Side-chain changes in a minibinder against a thioredoxin domain-containing protein

The site on this Paenibacillaceae protein posed a mixed chemical problem. Its largely helical surface set valine, methionine and phenylalanine beside charged side chains, so a binder had to cover nonpolar ground while accommodating both acids and bases. The starting design was a helical minibinder of 94 residues. All structures and binding effects described here came from calculation rather than experiment.

Target: MPLKEITEQELLQSLDSNQERQAVLFFTPMCGTCQVGERMLEVVEATGRSVPLYKLNINYAPKLREQWRIESVPGVAVMQGGELLHKEYAMRSVDHLFEYLREDKLYPV

Starting design: SVREILRKRLGSSVSEEEVDEYAERLRRLLEEGDKDRIFSFFAEIAILFIGEGLVSEENFNKLVDEFAGNLPEEYIRMLKRLAREMEEEYRRRQ

Predicted structure:
Amino acid sequence: MPLKEITEQELLQSLDSNQERQAVLFFTPMCGTCQVGERMLEVVEATGRSVPLYKLNINYAPKLREQWRIESVPGVAVMQGGELLHKEYAMRSVDHLFEYLREDKLYPV
Amino acid sequence: SVREILRKRLGSSVSEEEVDEYAERLRRLLEEGDKDRIFSFFAEIAILFIGEGLVSEENFNKLVDEFAGNLPEEYIRMLKRLAREMEEEYRRRQ
Repeated sequence: MPLKEITEQELLQSLDSNQERQAVLFFTPMCGTCQVGERMLEVVEATGRSVPLYKLNINYAPKLREQWRIESVPGVAVMQGGELLHKEYAMRSVDHLFEYLREDKLYPV
Repeated sequence: SVREILRKRLGSSVSEEEVDEYAERLRRLLEEGDKDRIFSFFAEIAILFIGEGLVSEENFNKLVDEFAGNLPEEYIRMLKRLAREMEEEYRRRQ
């Protein structure tokens, strides 16, 4: 299943109302490496053991792009309640991505 | 050996260094027995290698049969579906 695409405004509203960890893939439409990264995240999602995963077109995310300093696509941001917990730009290992995205991962607070 | 089987199934354009790296990863994963990580490993091969034409769907399915037969049936079905989709995507780009 493709990742659910959200808008920046939808994500900002979610961060205000949702205190659970989630993750977003930042992408652009004409980005082949973004498509590979999305496929890897679809596998992570299919395990049923990851945090909720979404994708967000960075061209329409100026606030979060600046706030979280998203410097490249594809990039995965892990967040909780408005706090950025992790950024990952290396989309080379499904196993490595799963380590950051599993719902039972402990992040220092 | 794990390395010999993996070399046999991957396309000749995959470097010996890359085969060595994947073989060592697979060997360790099989020793540890973590089914989620074994699933993730084969999904990665499907995405990166079938998607670039470096292994056929048929040879990928043989790898799954050879190394991942003890995975939950749902994971095996997902791997074979993914392999089919990646083969179709590769063919569309040709």

Each mutant was made from the best design so far and compared with it. Changed residues always belong to the binder, and the partners they touch to the target.

The first mutant combined Val2 to Leu, which had no stable target partner, with Met86 to Ile, which grazed Arg39. The pair was predicted to be tolerated, without benefit, and was not kept. Neither position gained a contact.

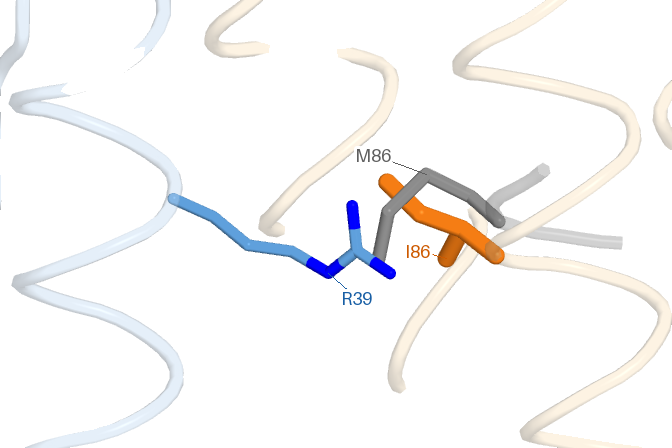
Met86 to Ile near target Arg39, with the old side chain gray, the new one orange and the target blue, as in all close-ups. Only one of the repeated predictions is pictured each time, with dashes for its possible hydrogen bonds; the description keeps to bonds found in a majority of the models.

Arg37 to Glu and Glu85 to Leu replaced residues that formed salt bridges with Asp95 and Arg39, respectively. This mutant was far less likely to bind, by the model. It could not be placed reliably on the target, plausibly because both charge pairs were removed and an acid was put near Asp95.

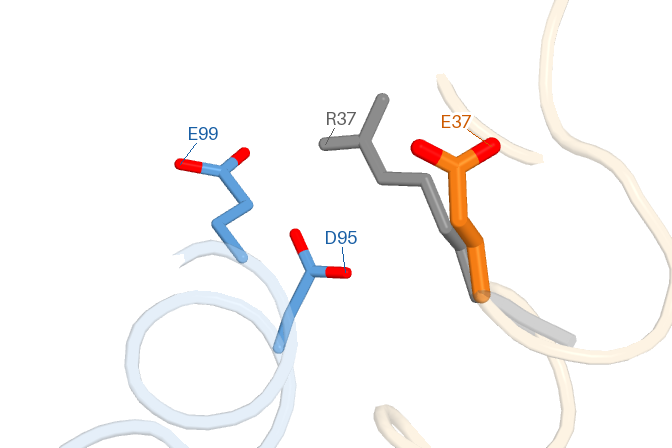
Arg37 to Glu, overlaid on the earlier design's pose, with target Asp95 and Glu99.

Ile47, lying against target Arg39 and Met40, was changed to Leu, and Leu82, lightly touching Arg39 and Val43, to Ile. The changes were expected to reduce affinity greatly. Leu47 kept both partners, Ile82 only brushed Val43, and the binder's Arg25 displaced its Arg37 at Asp95. Altered branching may have disturbed the fit, but the contacts did not explain so large a loss.

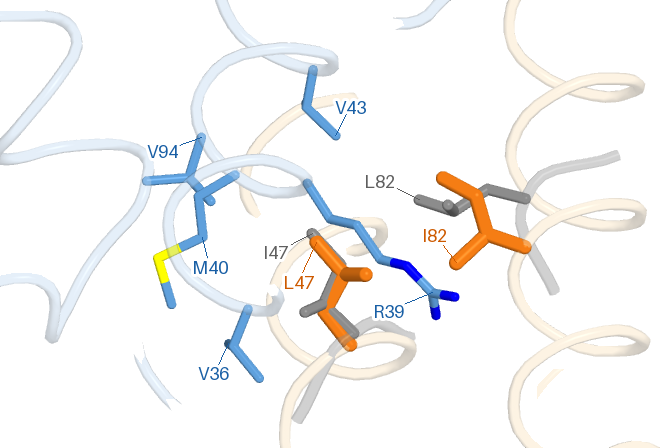
Ile47 to Leu and Leu82 to Ile, with target Val36, Arg39, Met40, Val43 and Val94.

Leu82 to Phe altered the same marginal contact with Arg39 and Val43. It was expected to hurt. The ring rested on Val43 but missed Arg39, and the binder's Arg37 no longer packed against Asp95, suggesting that the bulk shifted the fit.

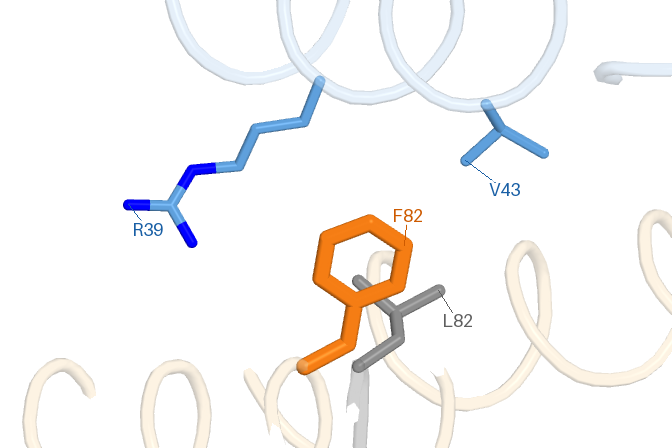
Leu82 to Phe, with target Arg39 and Val43.

Glu44 to Thr, in the binder's third helix, replaced a residue that touched Ser93 and Val94 and hydrogen-bonded to the Val94 backbone. The change was predicted to stabilize the complex and was carried forward. Threonine kept the hydrogen bond and the Ser93 contact, while the salt bridge to Asp95 passed from the binder's Arg37 to its Arg25. A neutral group probably suited a position so close to the acidic Asp95.

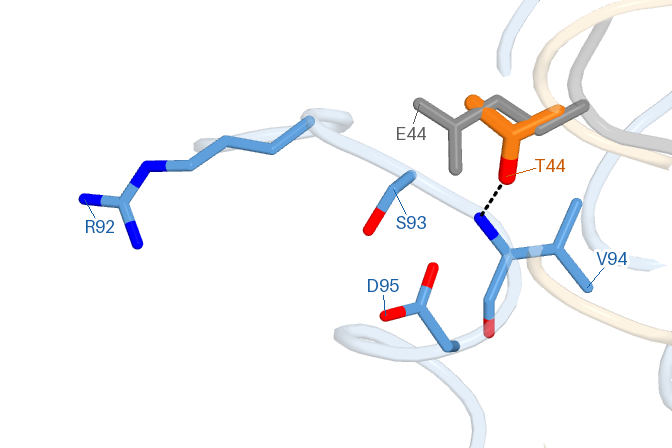
Glu44 to Thr, with target Arg92, Ser93, Val94 and Asp95.

Ser40, now against Val94 and Asp95, was changed to Ala, together with Thr44 to Glu at the Ser93 and Val94 contact. The combination was predicted to be damaging. Ala40 touched only Val94, and Asp95 paired again with the binder's Arg37 instead of Arg25. The restored acid, the smaller residue or both could have been responsible.

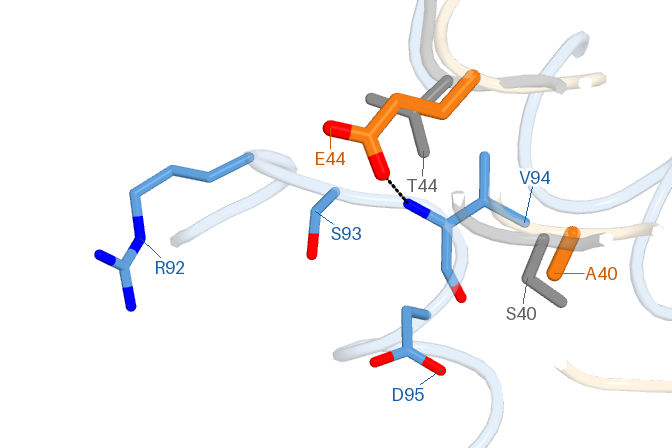
Thr44 to Glu and Ser40 to Ala, with target Arg92, Ser93, Val94 and Asp95.

Ala43 to Glu and Leu48 to Pro affected third-helix residues resting on target Val43 and Met40, respectively. A severe loss of affinity was expected, and no dependable binding arrangement emerged. Either change could account for this, since a carboxylate is costly to bury against valine and proline breaks helical hydrogen bonding.

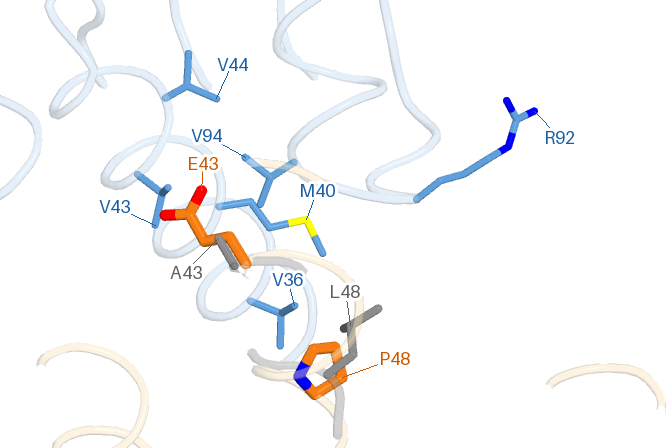
Ala43 to Glu and Leu48 to Pro, overlaid on the earlier design's pose, with target Val36, Met40, Val43, Val44, Arg92 and Val94.

Leu29, in the second helix and without a regular partner, was changed to Tyr, and Ser40, against Val94 and Asp95, to Gln. This mutant was expected to enhance affinity and became the best design so far. Tyr29 lay against Asp95 and hydrogen-bonded to it, while the longer Gln40 added Phe98 to its partners. Both extended the interface, and their contributions could not be separated.

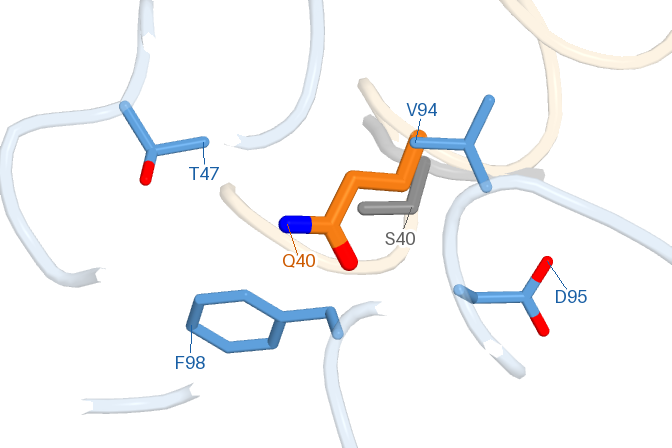
Ser40 to Gln, with target Thr47, Val94, Asp95 and Phe98.

Glu24 to Arg reversed a second-helix charge that made no lasting contact with the target. Predicted affinity was essentially unchanged, and the change was not retained. Arginine found no partner either, which probably explained the indifference.

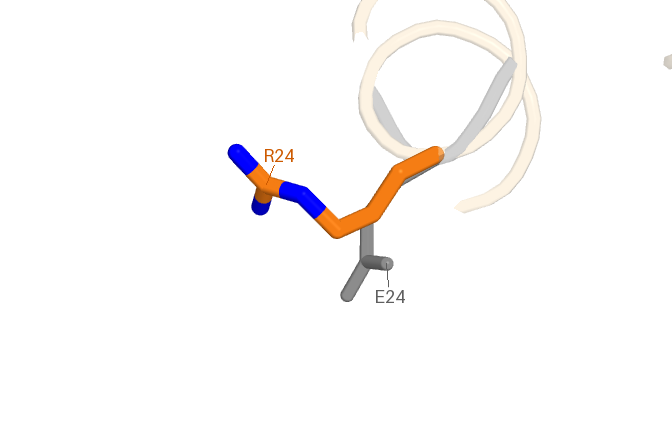
Glu24 to Arg, with no target residue close enough to be drawn.

Arg25 to Glu reversed the neighboring charge, which formed a salt bridge with Asp95. The change was predicted to destabilize the complex. Glu25 sat close to Asp95, so an attraction had apparently become a repulsion.

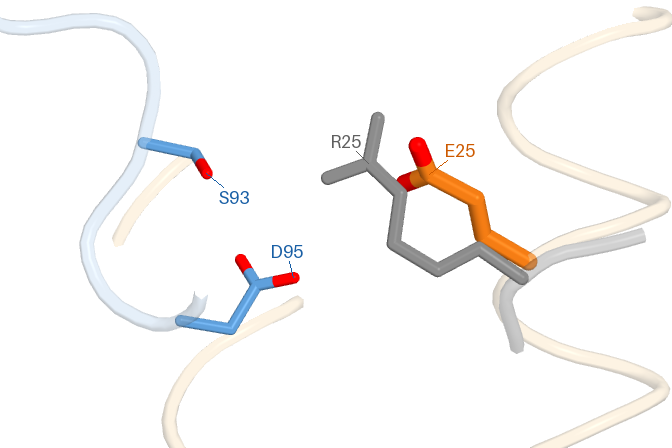
Arg25 to Glu, with target Ser93 and Asp95.

Tyr29 to Arg replaced the hydrogen-bond partner of Asp95, and Asp36 to Glu lengthened the acid paired with Arg49. Together they were predicted to be neutral and were not adopted. Glu36 kept its salt bridge, and Arg29 formed one with Asp95 as the binder's Arg25 lost its own, which suggested an exchange of partners without net gain.

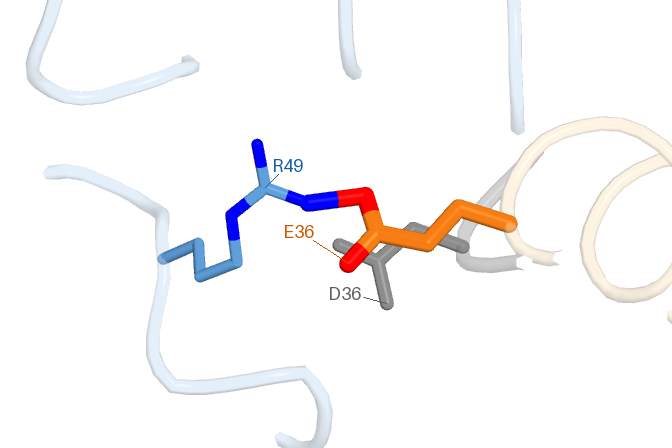
Asp36 to Glu, with target Arg49.

Phe39, which covered target Val43 and Thr47, was changed to Trp, and Ile47, against target Arg39 and Met40, to Pro. The model made this mutant much less likely to bind and gave it no reliable position. Proline probably disrupted the third helix, although the larger ring may also have contributed.

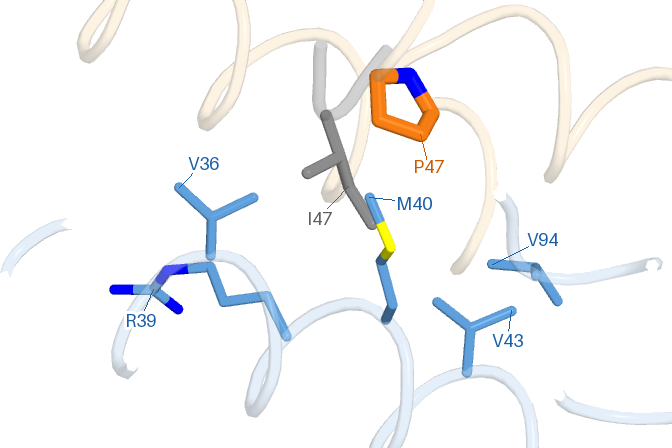
Ile47 to Pro, with target Val36, Arg39, Met40, Val43 and Val94.

Phe39 to Tyr altered the same contact with Val43 and Thr47, while Tyr75 to Asn replaced a ring that skimmed Thr47 and Arg49. The pair was expected to reduce affinity. Tyr39 only grazed Val43, Asn75 had no consistent partner, and the binder's Arg25 lost its salt bridge. Poorer coverage around target Thr47 was a likely cause.

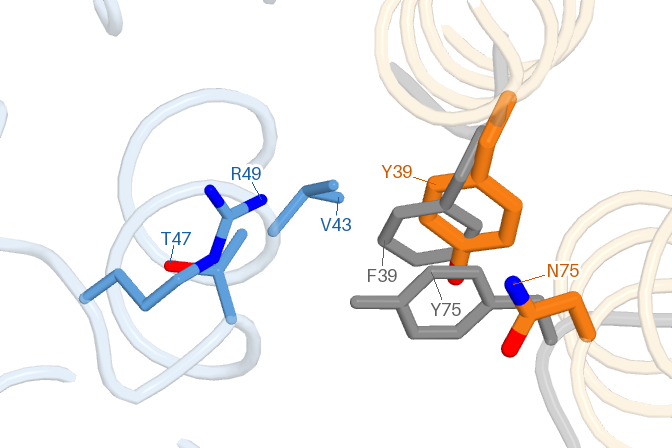
Phe39 to Tyr and Tyr75 to Asn, with target Val43, Thr47 and Arg49.

Arg25 to His replaced the salt-bridge partner of Asp95, and Gln40 to Asn shortened the residue spanning Val94, Asp95 and Phe98. These changes were expected to hurt. His25, probably uncharged, hardly met Asp95, and Asn40 fell short of Phe98. Either loss could have mattered.

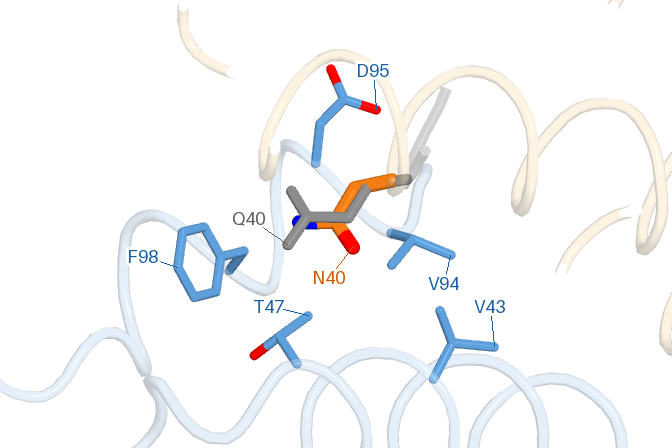
Gln40 to Asn, with target Val43, Thr47, Val94, Asp95 and Phe98.

Gln40 to Leu, at the contact with Val94, Asp95 and Phe98, was combined with Thr44 to Glu, at Ser93 and the Val94 backbone. The mutant was about as likely to bind, by the model, and was set aside. Leu40 reached target Val43, Val44, Thr47, Val94 and Phe98, while Glu44 gained a hydrogen bond to Ser93 but lay near the like-charged Asp95. Broader nonpolar packing may have offset that repulsion.

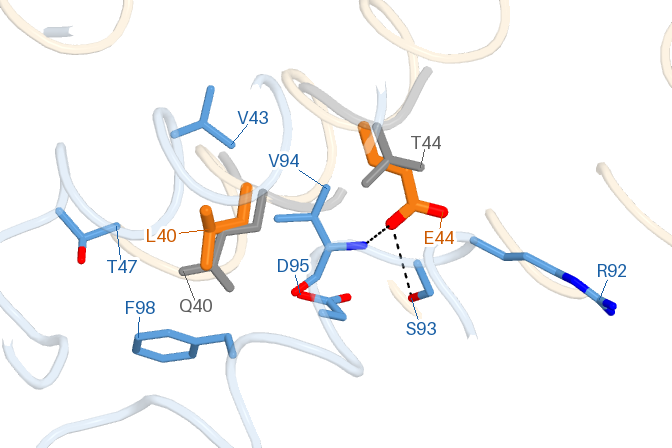
Gln40 to Leu and Thr44 to Glu, with target Val43, Thr47, Arg92, Ser93, Val94, Asp95 and Phe98.

Phe39 to Trp, over target Val43 and Thr47, was paired with Glu85 to Gly, at a salt bridge with target Arg39. The result was predicted to be highly damaging. Trp39 touched only Val43 and Gly85 lost touch with the target. Besides removing the charge pair, glycine may have loosened the fifth helix.

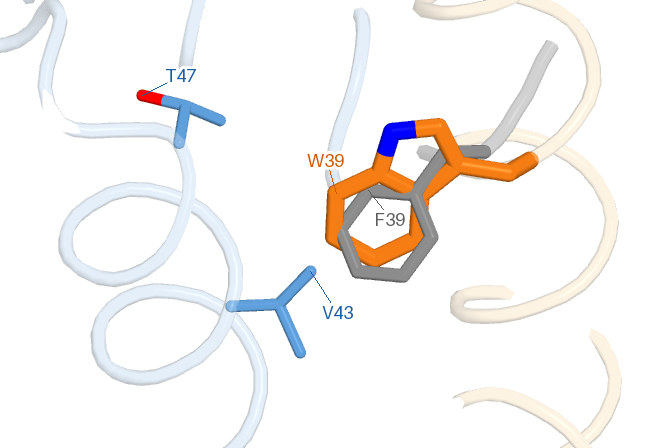
Phe39 to Trp, with target Val43 and Thr47.

Gln40, against Val94, Asp95 and Phe98, was changed to Met, and Phe41, which just reached Asp95, to Val. This combination was predicted to be advantageous and was kept. Both positions retained their partners, and the binder's Arg37 now lay against Phe98. Methionine probably matched the nonpolar patch better than an amide did, although Val41 may have shared the credit.

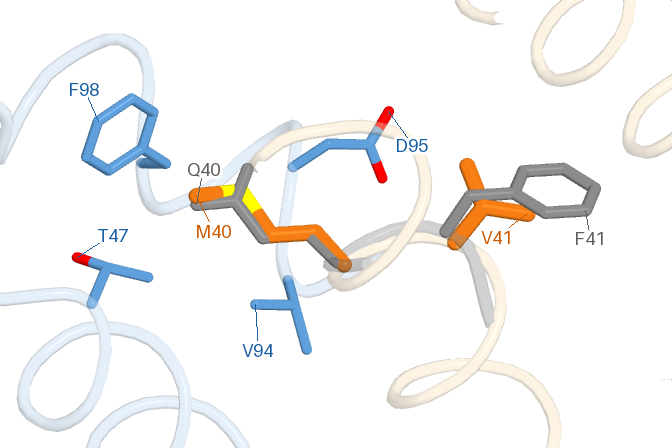
Gln40 to Met and Phe41 to Val, with target Thr47, Val94, Asp95 and Phe98.

This mutant was the best overall and was far more likely to bind than the starting design, by the model, with a confidently predicted interface. It carried Leu29 to Tyr, Ser40 to Met, Phe41 to Val and Glu44 to Thr.

Final design: SVREILRKRLGSSVSEEEVDEYAERLRRYLEEGDKDRIFMVFATIAILFIGEGLVSEENFNKLVDEFAGNLPEEYIRMLKRLAREMEEEYRRRQ

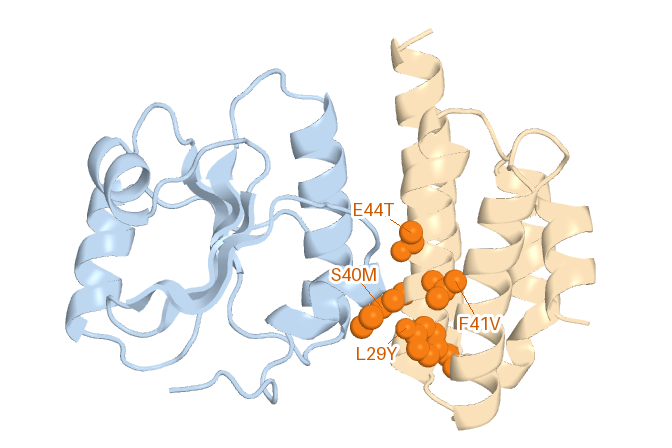
The final complex, with the target pale blue, the binder pale orange and side chains that differ from the start as orange spheres.

The predictions favored a nonpolar center on the binder's third helix. Binder Phe39 and the small Ala43 covered target Val43, binder Ile47 and Leu48 covered target Met40, and a long uncharged residue such as Met at position 40 reached Val94 and Phe98. A neutral Thr at position 44 bonded to the Val94 backbone. Around this center the predictions favored complementary partners: Arg25 and Tyr29 for target Asp95, an acid at position 36 for target Arg49, and Glu85 and Glu89 for target Arg39. They disfavored Phe at position 82 and acids near Asp95, although Glu44 was tolerated alongside Leu40. Proline in the third helix, charge at position 43, short residues at 40, Tyr or Trp at 39, Leu at 47 and loss of Glu85 also accompanied poorer predictions, but each was tested only with another change.